# A minibinder for the acetolactate synthase small subunit

The surface we are looking at belongs to the small subunit of acetolactate synthase from Paenibacillaceae. It combines an exposed strand edge, the helix beside it, and some neighbouring loops and strands. A 64-residue minibinder lies across it. All structures and binding effects here are computed, and none is a laboratory measurement.

Target sequence: MPRRLIGITANDTPGVLQRVSGLFSRRGYNIESITVGPSEKEGRSRMVVAARGDDAVIRQMRSQLLKLIDVLEVVPLEEKPCVSRELMLVKLRMDPAKRSEIQSLADTFRCSVVDVGLDSMIVQVVGDADKNDAFLQLIRPYGLLELTRTGETAMNRGG

Starting binder: GKYQFDLKVEYDPDKGTYTITAARKPADDDDDDVDNWPELQTQTYPADEDGRLKHFSFKFDNLN

Predicted starting complex, target first:
């Protein structure tokens, strides 16, 4: 099933997240991630949902979400060119013999080393989910100590 | 495959914190106790100046 990104704008009222989540649970949607934050307009939230599904699933999800009183707009983002980004932080075991090799991988992926300890390092990765997955696969053999990922936020290109 | 998803948002007024619990399981798994679900994440956030939770995120899968 293809990975799909959906943008949701809603009034930021108590209970809106529970009502959205209840809809996802009842319909059995395959949700992979959600990012939530204030939108550009006061009192409103922006949610970006990553889910697995075909066009019919996404059309149903949009229709169902729009029935919720606080949901104002639902945009399937992958129907147009979009920009998506996820922050990933990775803590790796620091083997001195492998240090330059890890640095070379980070440079190739244009990642930032944001902490260096005696026995570990932290790498910041900002990209779409595919870039972040690829980097993670390459660095896992060096000793993955800790991982955190936000999930993607996204918006359509242009105006 | 199909999944079942649950998102719980709880406020603790004594601590001034929100706890987000996100969980999912394959839909053909008939264990209805969310605490047993194979993908479960819990995060705790302090309430903001307005007593609200305005930012959070979670991501299932792709970790290992």
């Amino acid at each position: 099933m293809p990975r799909r990104l959906i943008g949701i704008t809603a009034n930021d009222t108590p209970g809106v997240l529970q009502r959205v989540s209840g809809l996802f649970s009842r319909r059995g949607y395959n949700i992979e991630s959600i990012t939530v934050g204030p939108s550009e307009k006061e009192g409103r939230s922006r949610m970006v949902v990553a889910a697995r599904g075909d066009d019919a699933v996404i059309r149903q999800m949009r229709s169902q979400l729009l029935k919720l009183i606080d949901v104002l707009e639902v945009v399937p983002l992958e129907e147009k060119p979009c920009v998506s980004r996820e922050l990933m932080l990775v803590k790796l075991r620091m083997d001195p013999a492998k240090r330059s090799e890890i640095q070379s991988l980070a440079d190739t992926f244009r990642c930032s080393v944001v902490d260096v300890g005696l026995d570990s390092m932290i790498v910041q990765v900002v990209g779409d989910a595919d870039k972040n997955d690829a980097f993670l696969q390459l660095i896992r053999p060096y000793g993955l100590l800790e991982l955190t990922r936000t999930g993607e936020t996204a918006m359509n290109r242009g105006g | 495959g199909k999944y079942q998803f649950d998102l719980k948002v709880e406020y603790d007024p004594d601590k001034g914190t929100y706890t987000i619990t996100a969980a999912r399981k394959p839909a053909d798994d008939d264990d209805d106790d969310v605490d047993n679900w194979p993908e479960l994440q819990t995060q705790t956030y302090p309430a903001d100046e307005d007593g609200r939770l305005k930012h959070f995120s979670f991501k299932f899968d792709n970790l290992n």

Binder strand 4 pairs with the target edge around I34, while strand 1 lies against the helix carrying target L17 and S21. Each trial mutates the current lead, initially the starting binder, and is judged against it.

## The tail and the loop before strand 4

Trial 1 is L63->W, in the binder's tail, where the backbone hydrogen-bonds to target R140. Predicted binding is essentially unchanged, so leucine stays. Tryptophan keeps that bond and reaches target L144, E146 and L147, but the added contact brings no evident benefit.

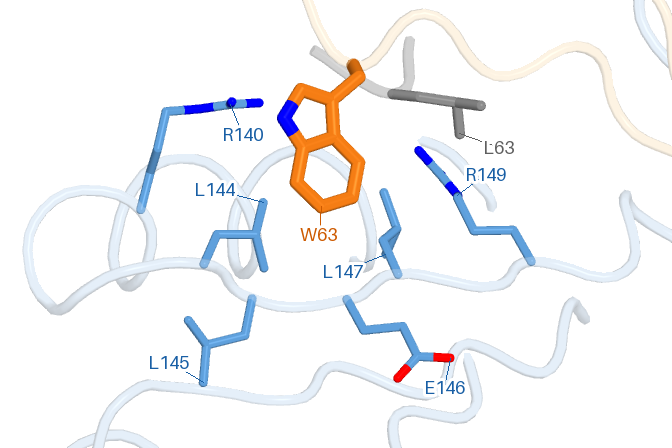
L63->W near target R140, L144, E146 and L147, with the old side chain gray, the new one orange and target residues blue. Throughout, dashed lines are the polar contacts of just the one model drawn; some don't hold up in repeat predictions, and the text doesn't count them.

Trial 2 combines D50->G and R52->S. Binder D50 has no lasting target contact, whereas R52 rests on target P14 and hydrogen-bonds to the D12 backbone. The pair is predicted to impair binding and is dropped. Neither new residue engages the target, although binder K54 gains a salt bridge to target D12. Losing arginine's reach may be the cost.

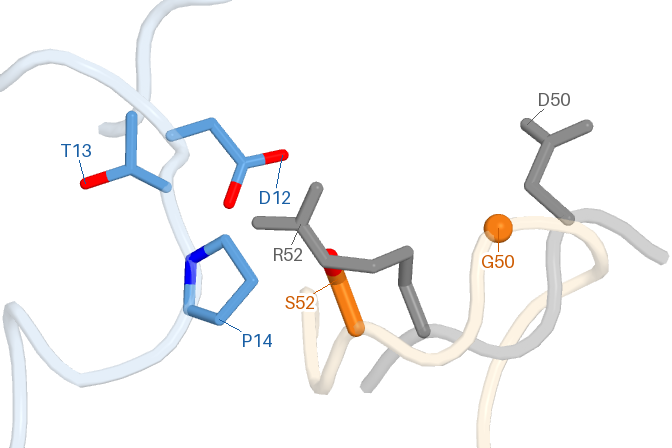
R52->S and D50->G near target D12, T13 and P14.

Trial 3 changes that arginine alone, with R52->Q. This too is predicted to impair binding, and arginine remains. Glutamine only grazes target D12, T13 and P14, suggesting that a long, positive side chain suits this acidic spot.

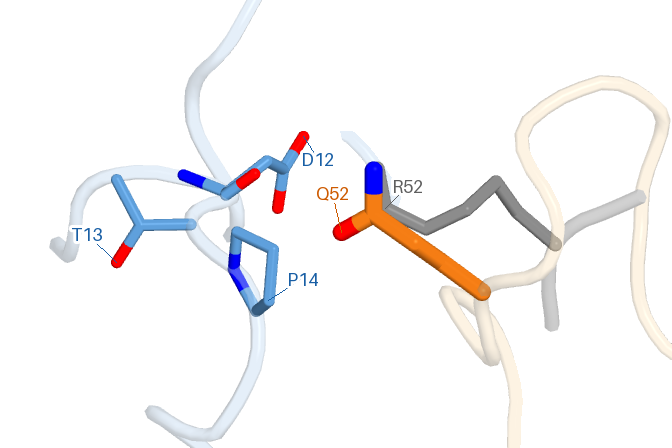
R52->Q beside target D12, T13 and P14.

Trial 4 pairs K54->R with K59->L. Binder K54 skims target D12 and V36 through P38. K59, on strand 4, lies against target S33, R149 and G151 and forms a salt bridge with E86, despite the nearby positive charges of R3 and R149. Together they are predicted to impair binding severely, and both lysines stay. No reliable complex emerges. Leucine cannot form the salt bridge, a plausible cause, though the mutations are not separated.

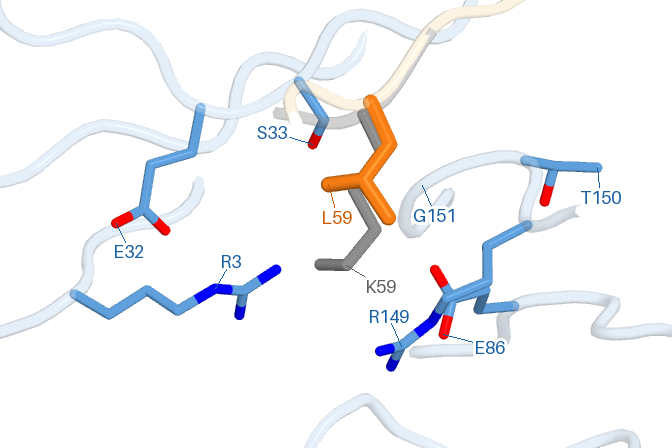
K59->L near target S33, E86 and R149.

In trial 5, K54->Q alters only the lightly touching loop lysine. It is predicted to impair binding and is set aside. Glutamine skims the same residues, so contacts do not explain the loss; attraction to target D12 may matter.

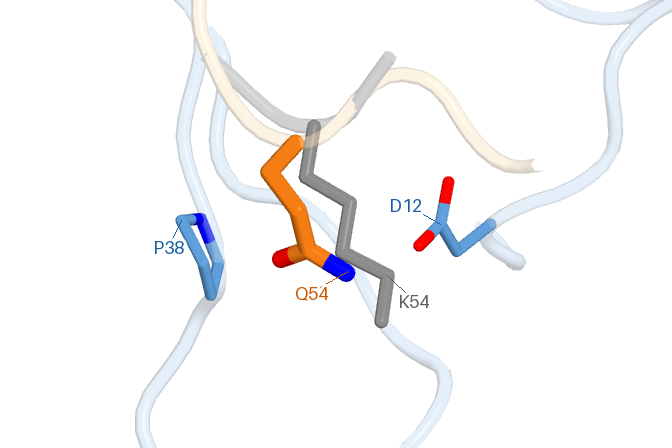
K54->Q near target D12 and P38.

## Along the target's strand edge

Trial 6, R24->Q, replaces an arginine on binder strand 2 that hydrogen-bonds to target N30. The mutation is predicted to impair binding sharply, so the current lead stands. The binder's placement becomes uncertain; perhaps glutamine is too short to hold that bond.

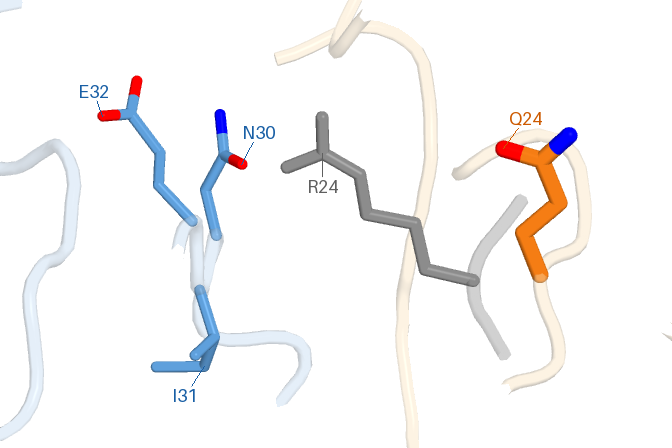
R24->Q near target N30, I31 and E32.

Trial 7 is F60->Y. Binder F60 lies against target E32, and their backbones hydrogen-bond. The added hydroxyl is predicted to impair binding greatly, and phenylalanine is retained. There is no trustworthy pose to inspect, but the site may lack room or a partner for a polar group.

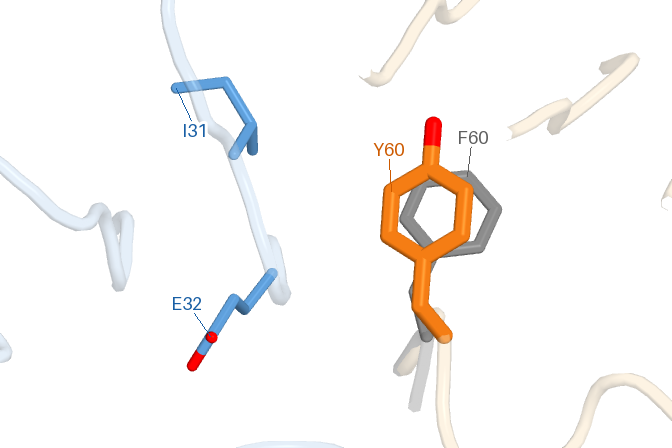
F60->Y beside target I31 and E32.

In trial 8, S57->K changes a strand 4 serine that touches target T35 and T150 and hydrogen-bonds to the T150 backbone. Lysine is predicted to impair binding heavily and is discarded. The complex is left unresolved, possibly because another positive charge is unwelcome near target R149.

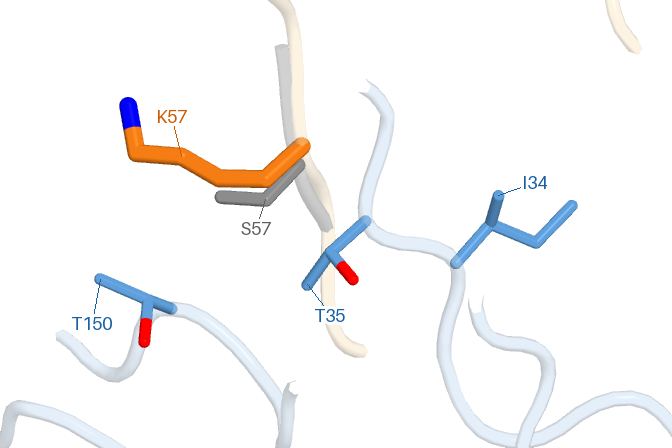
S57->K near target I34, T35 and T150.

## Strand 1 and its surroundings

Trial 9 brings F5->N and D6->S. Binder F5 nestles against target F24 and I31, while D6 makes no persistent contact. The pair is predicted to improve binding and becomes the current lead. N5 hydrogen-bonds through its backbone to target N30 and through its side chain to the I31 backbone, and S6 bonds to target S25. Binder Y3 also gains a backbone bond to target N30, and Y11 settles onto target P14 and G15. Small polar residues seem to reseat the strand, though neither mutation can take the credit alone.

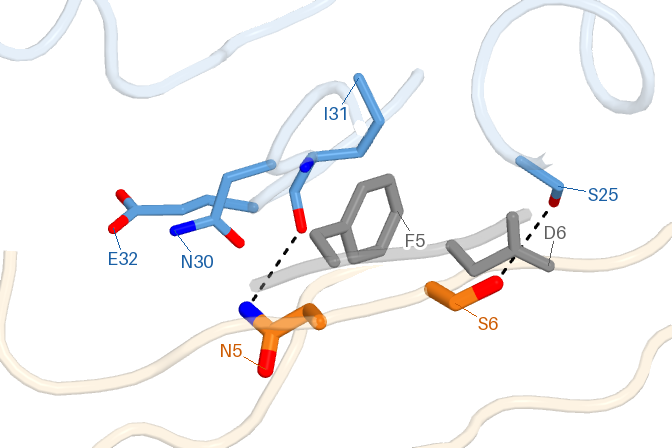
F5->N and D6->S near target S25, N30 and I31, with the old binder laid onto the new pose.

Trial 10 joins Q4->Y with F58->M. Binder Q4 leans on target N30, and F58 pairs its backbone with target I34. The combination is predicted to impair binding badly and is not kept. With no dependable structure, we cannot tell whether bulk at position 4 or loss of the ring at 58 is responsible.

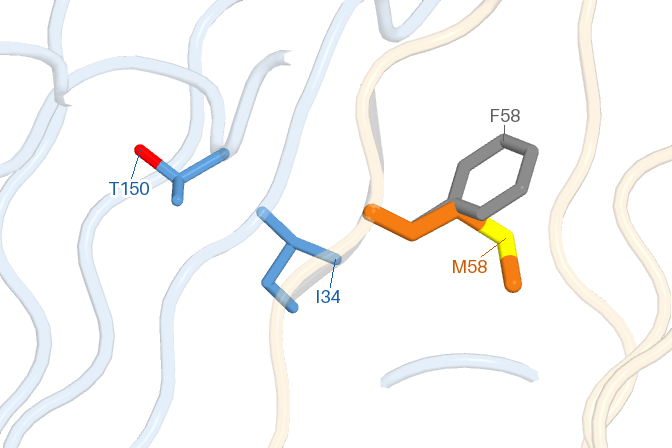
F58->M near target I34 and T150.

Trial 11 makes a single change at that glutamine, Q4->S. It is predicted to impair binding, so glutamine stays. Serine hardly reaches target N30, which suggests that length matters here.

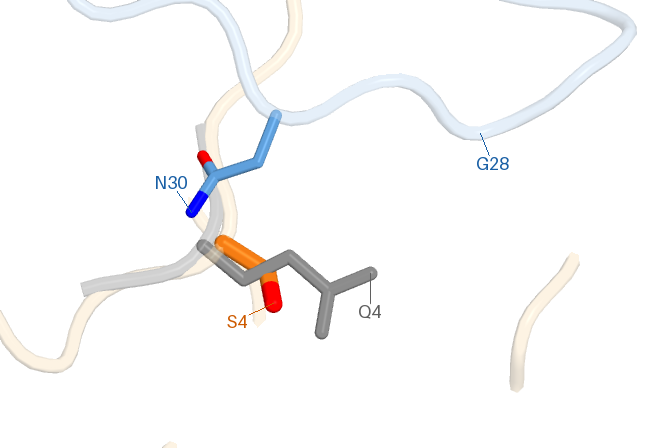
Q4->S near target G28 and N30.

Trial 12, G51->I, changes a binder loop glycine that brushes target P14 and G15. Isoleucine is predicted to impair binding drastically and is rejected. No convincing placement is found. A branched side chain may crowd the target or deny the loop a shape that glycine allows.

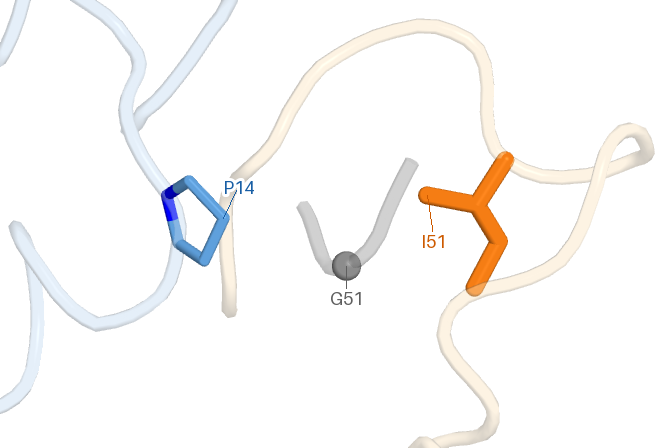
G51->I near target P14, with the variant laid onto the earlier design's pose.

## Strand 4 and its neighbours

Trial 13 is S57->F, where serine now simply rests on target T35 and T150. It is predicted to leave binding about the same, and serine remains. The ring touches the same threonines. Bulk is tolerated in this background, which fits charge being lysine's problem earlier.

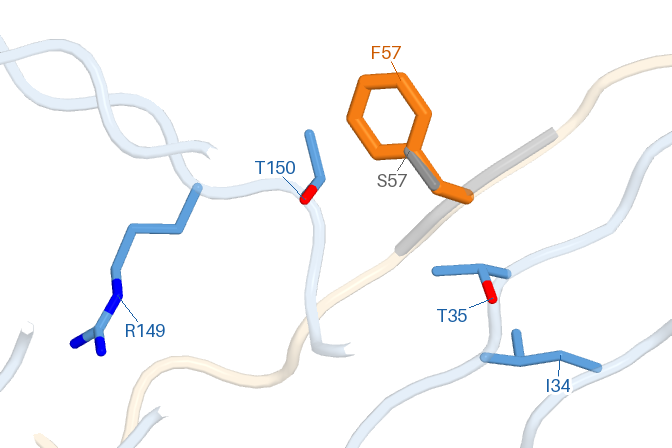
S57->F beside target T35, R149 and T150.

Trial 14 couples V9->H with F56->Y. Binder V9 contacts target L17, Q18 and S21, with a backbone bond to S21. F56 sits against target L17, I34 and V36, pairing with the V36 backbone. These mutations are predicted to impair binding markedly and are abandoned. Yet those contacts persist, and histidine adds a bond to target S21, while binder Y11 loses its packing against target Q18. Burying polar groups near the hydrophobic L17 may cost more than the bond repays.

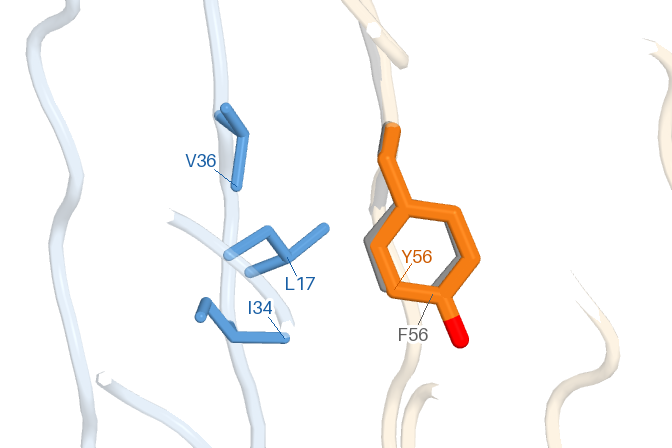
F56->Y against target L17, I34 and V36.

Trial 15 is F58->Y, at the binder residue whose backbone pairs with target I34. It is predicted to improve binding, and this variant becomes the current lead. The pairing holds, and the new contacts appear on strand 1: Q4 bonds to the target G28 backbone, the N5 side chain bonds to target N30, and L7 meets target I31. The hydroxyl has no evident target partner, so its effect may be indirect.

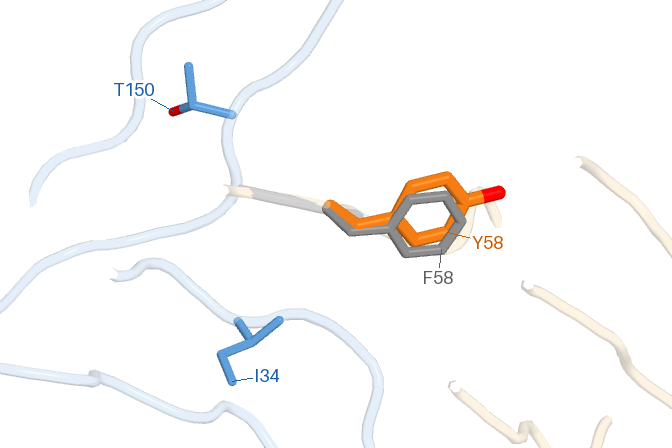
F58->Y near target I34 and T150.

Trial 16 combines K54->P, at the lysine skimming target D12, with K59->Y, at the lysine bridging to target E86. The pair is predicted to impair binding strongly and is left behind. Tyrosine hydrogen-bonds to target R149, but the salt bridge vanishes, proline no longer reaches D12, and the strand 1 contacts just gained are lost. Either substitution could contribute.

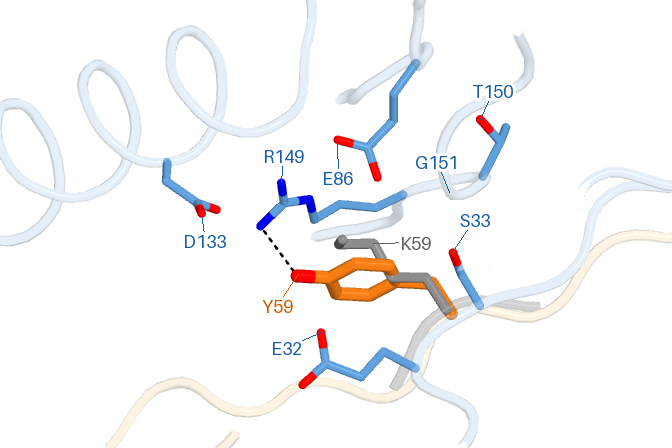
K59->Y near target E86, R149 and G151.

Trial 17 makes F56->N and Y58->R, replacing the binder ring against target L17, I34 and V36 and the tyrosine paired with I34. They are predicted to impair binding profoundly, so the current lead holds. No credible complex forms in the model, probably because these replacements poorly suit the hydrophobic patch.

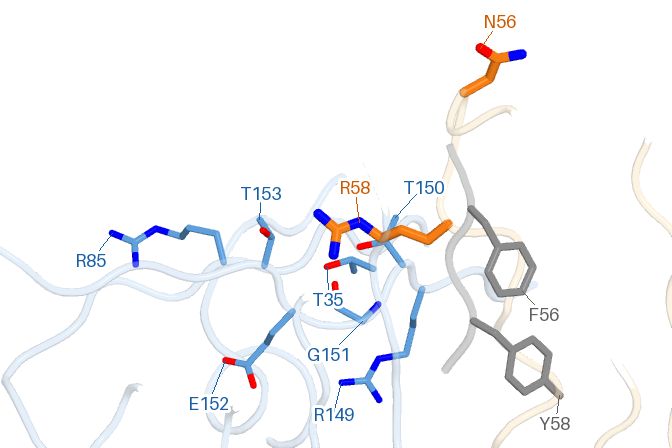
F56->N and Y58->R near target T35, R149 and T150, with the variant laid onto the earlier design's pose.

## What this target wants

The best design, from trial 15, carries F5->N, D6->S and F58->Y. It is predicted to bind far better than the starting binder, with a confidently modelled interface.

Final binder: GKYQNSLKVEYDPDKGTYTITAARKPADDDDDDVDNWPELQTQTYPADEDGRLKHFSYKFDNLN

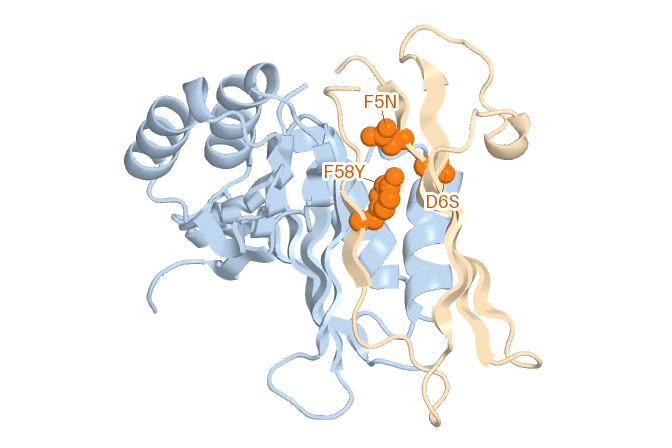
The final complex, with the target pale blue, the binder pale orange and side chains that differ from the start as orange spheres.

The predictions favor aromatic residues at binder positions 56, 58 and 60, their backbones paired with target V36, I34 and E32. Tyrosine is preferred at 58 and phenylalanine at 60. On strand 1, they favor glutamine at 4 and the combination of asparagine at 5 with serine at 6, bonding to target S25, G28, N30 and I31. Around target D12 and P14, they favor G51, R52 and K54.

They also support keeping binder V9 and F56 against target L17, and K59 opposite target E86, although these were changed only in pairs. Extra bulk at 57 or 63 brings no predicted gain. Avoid lysine at 57, glutamine in place of R24, a branched residue at 51, and probably polar groups against the target's hydrophobic patch.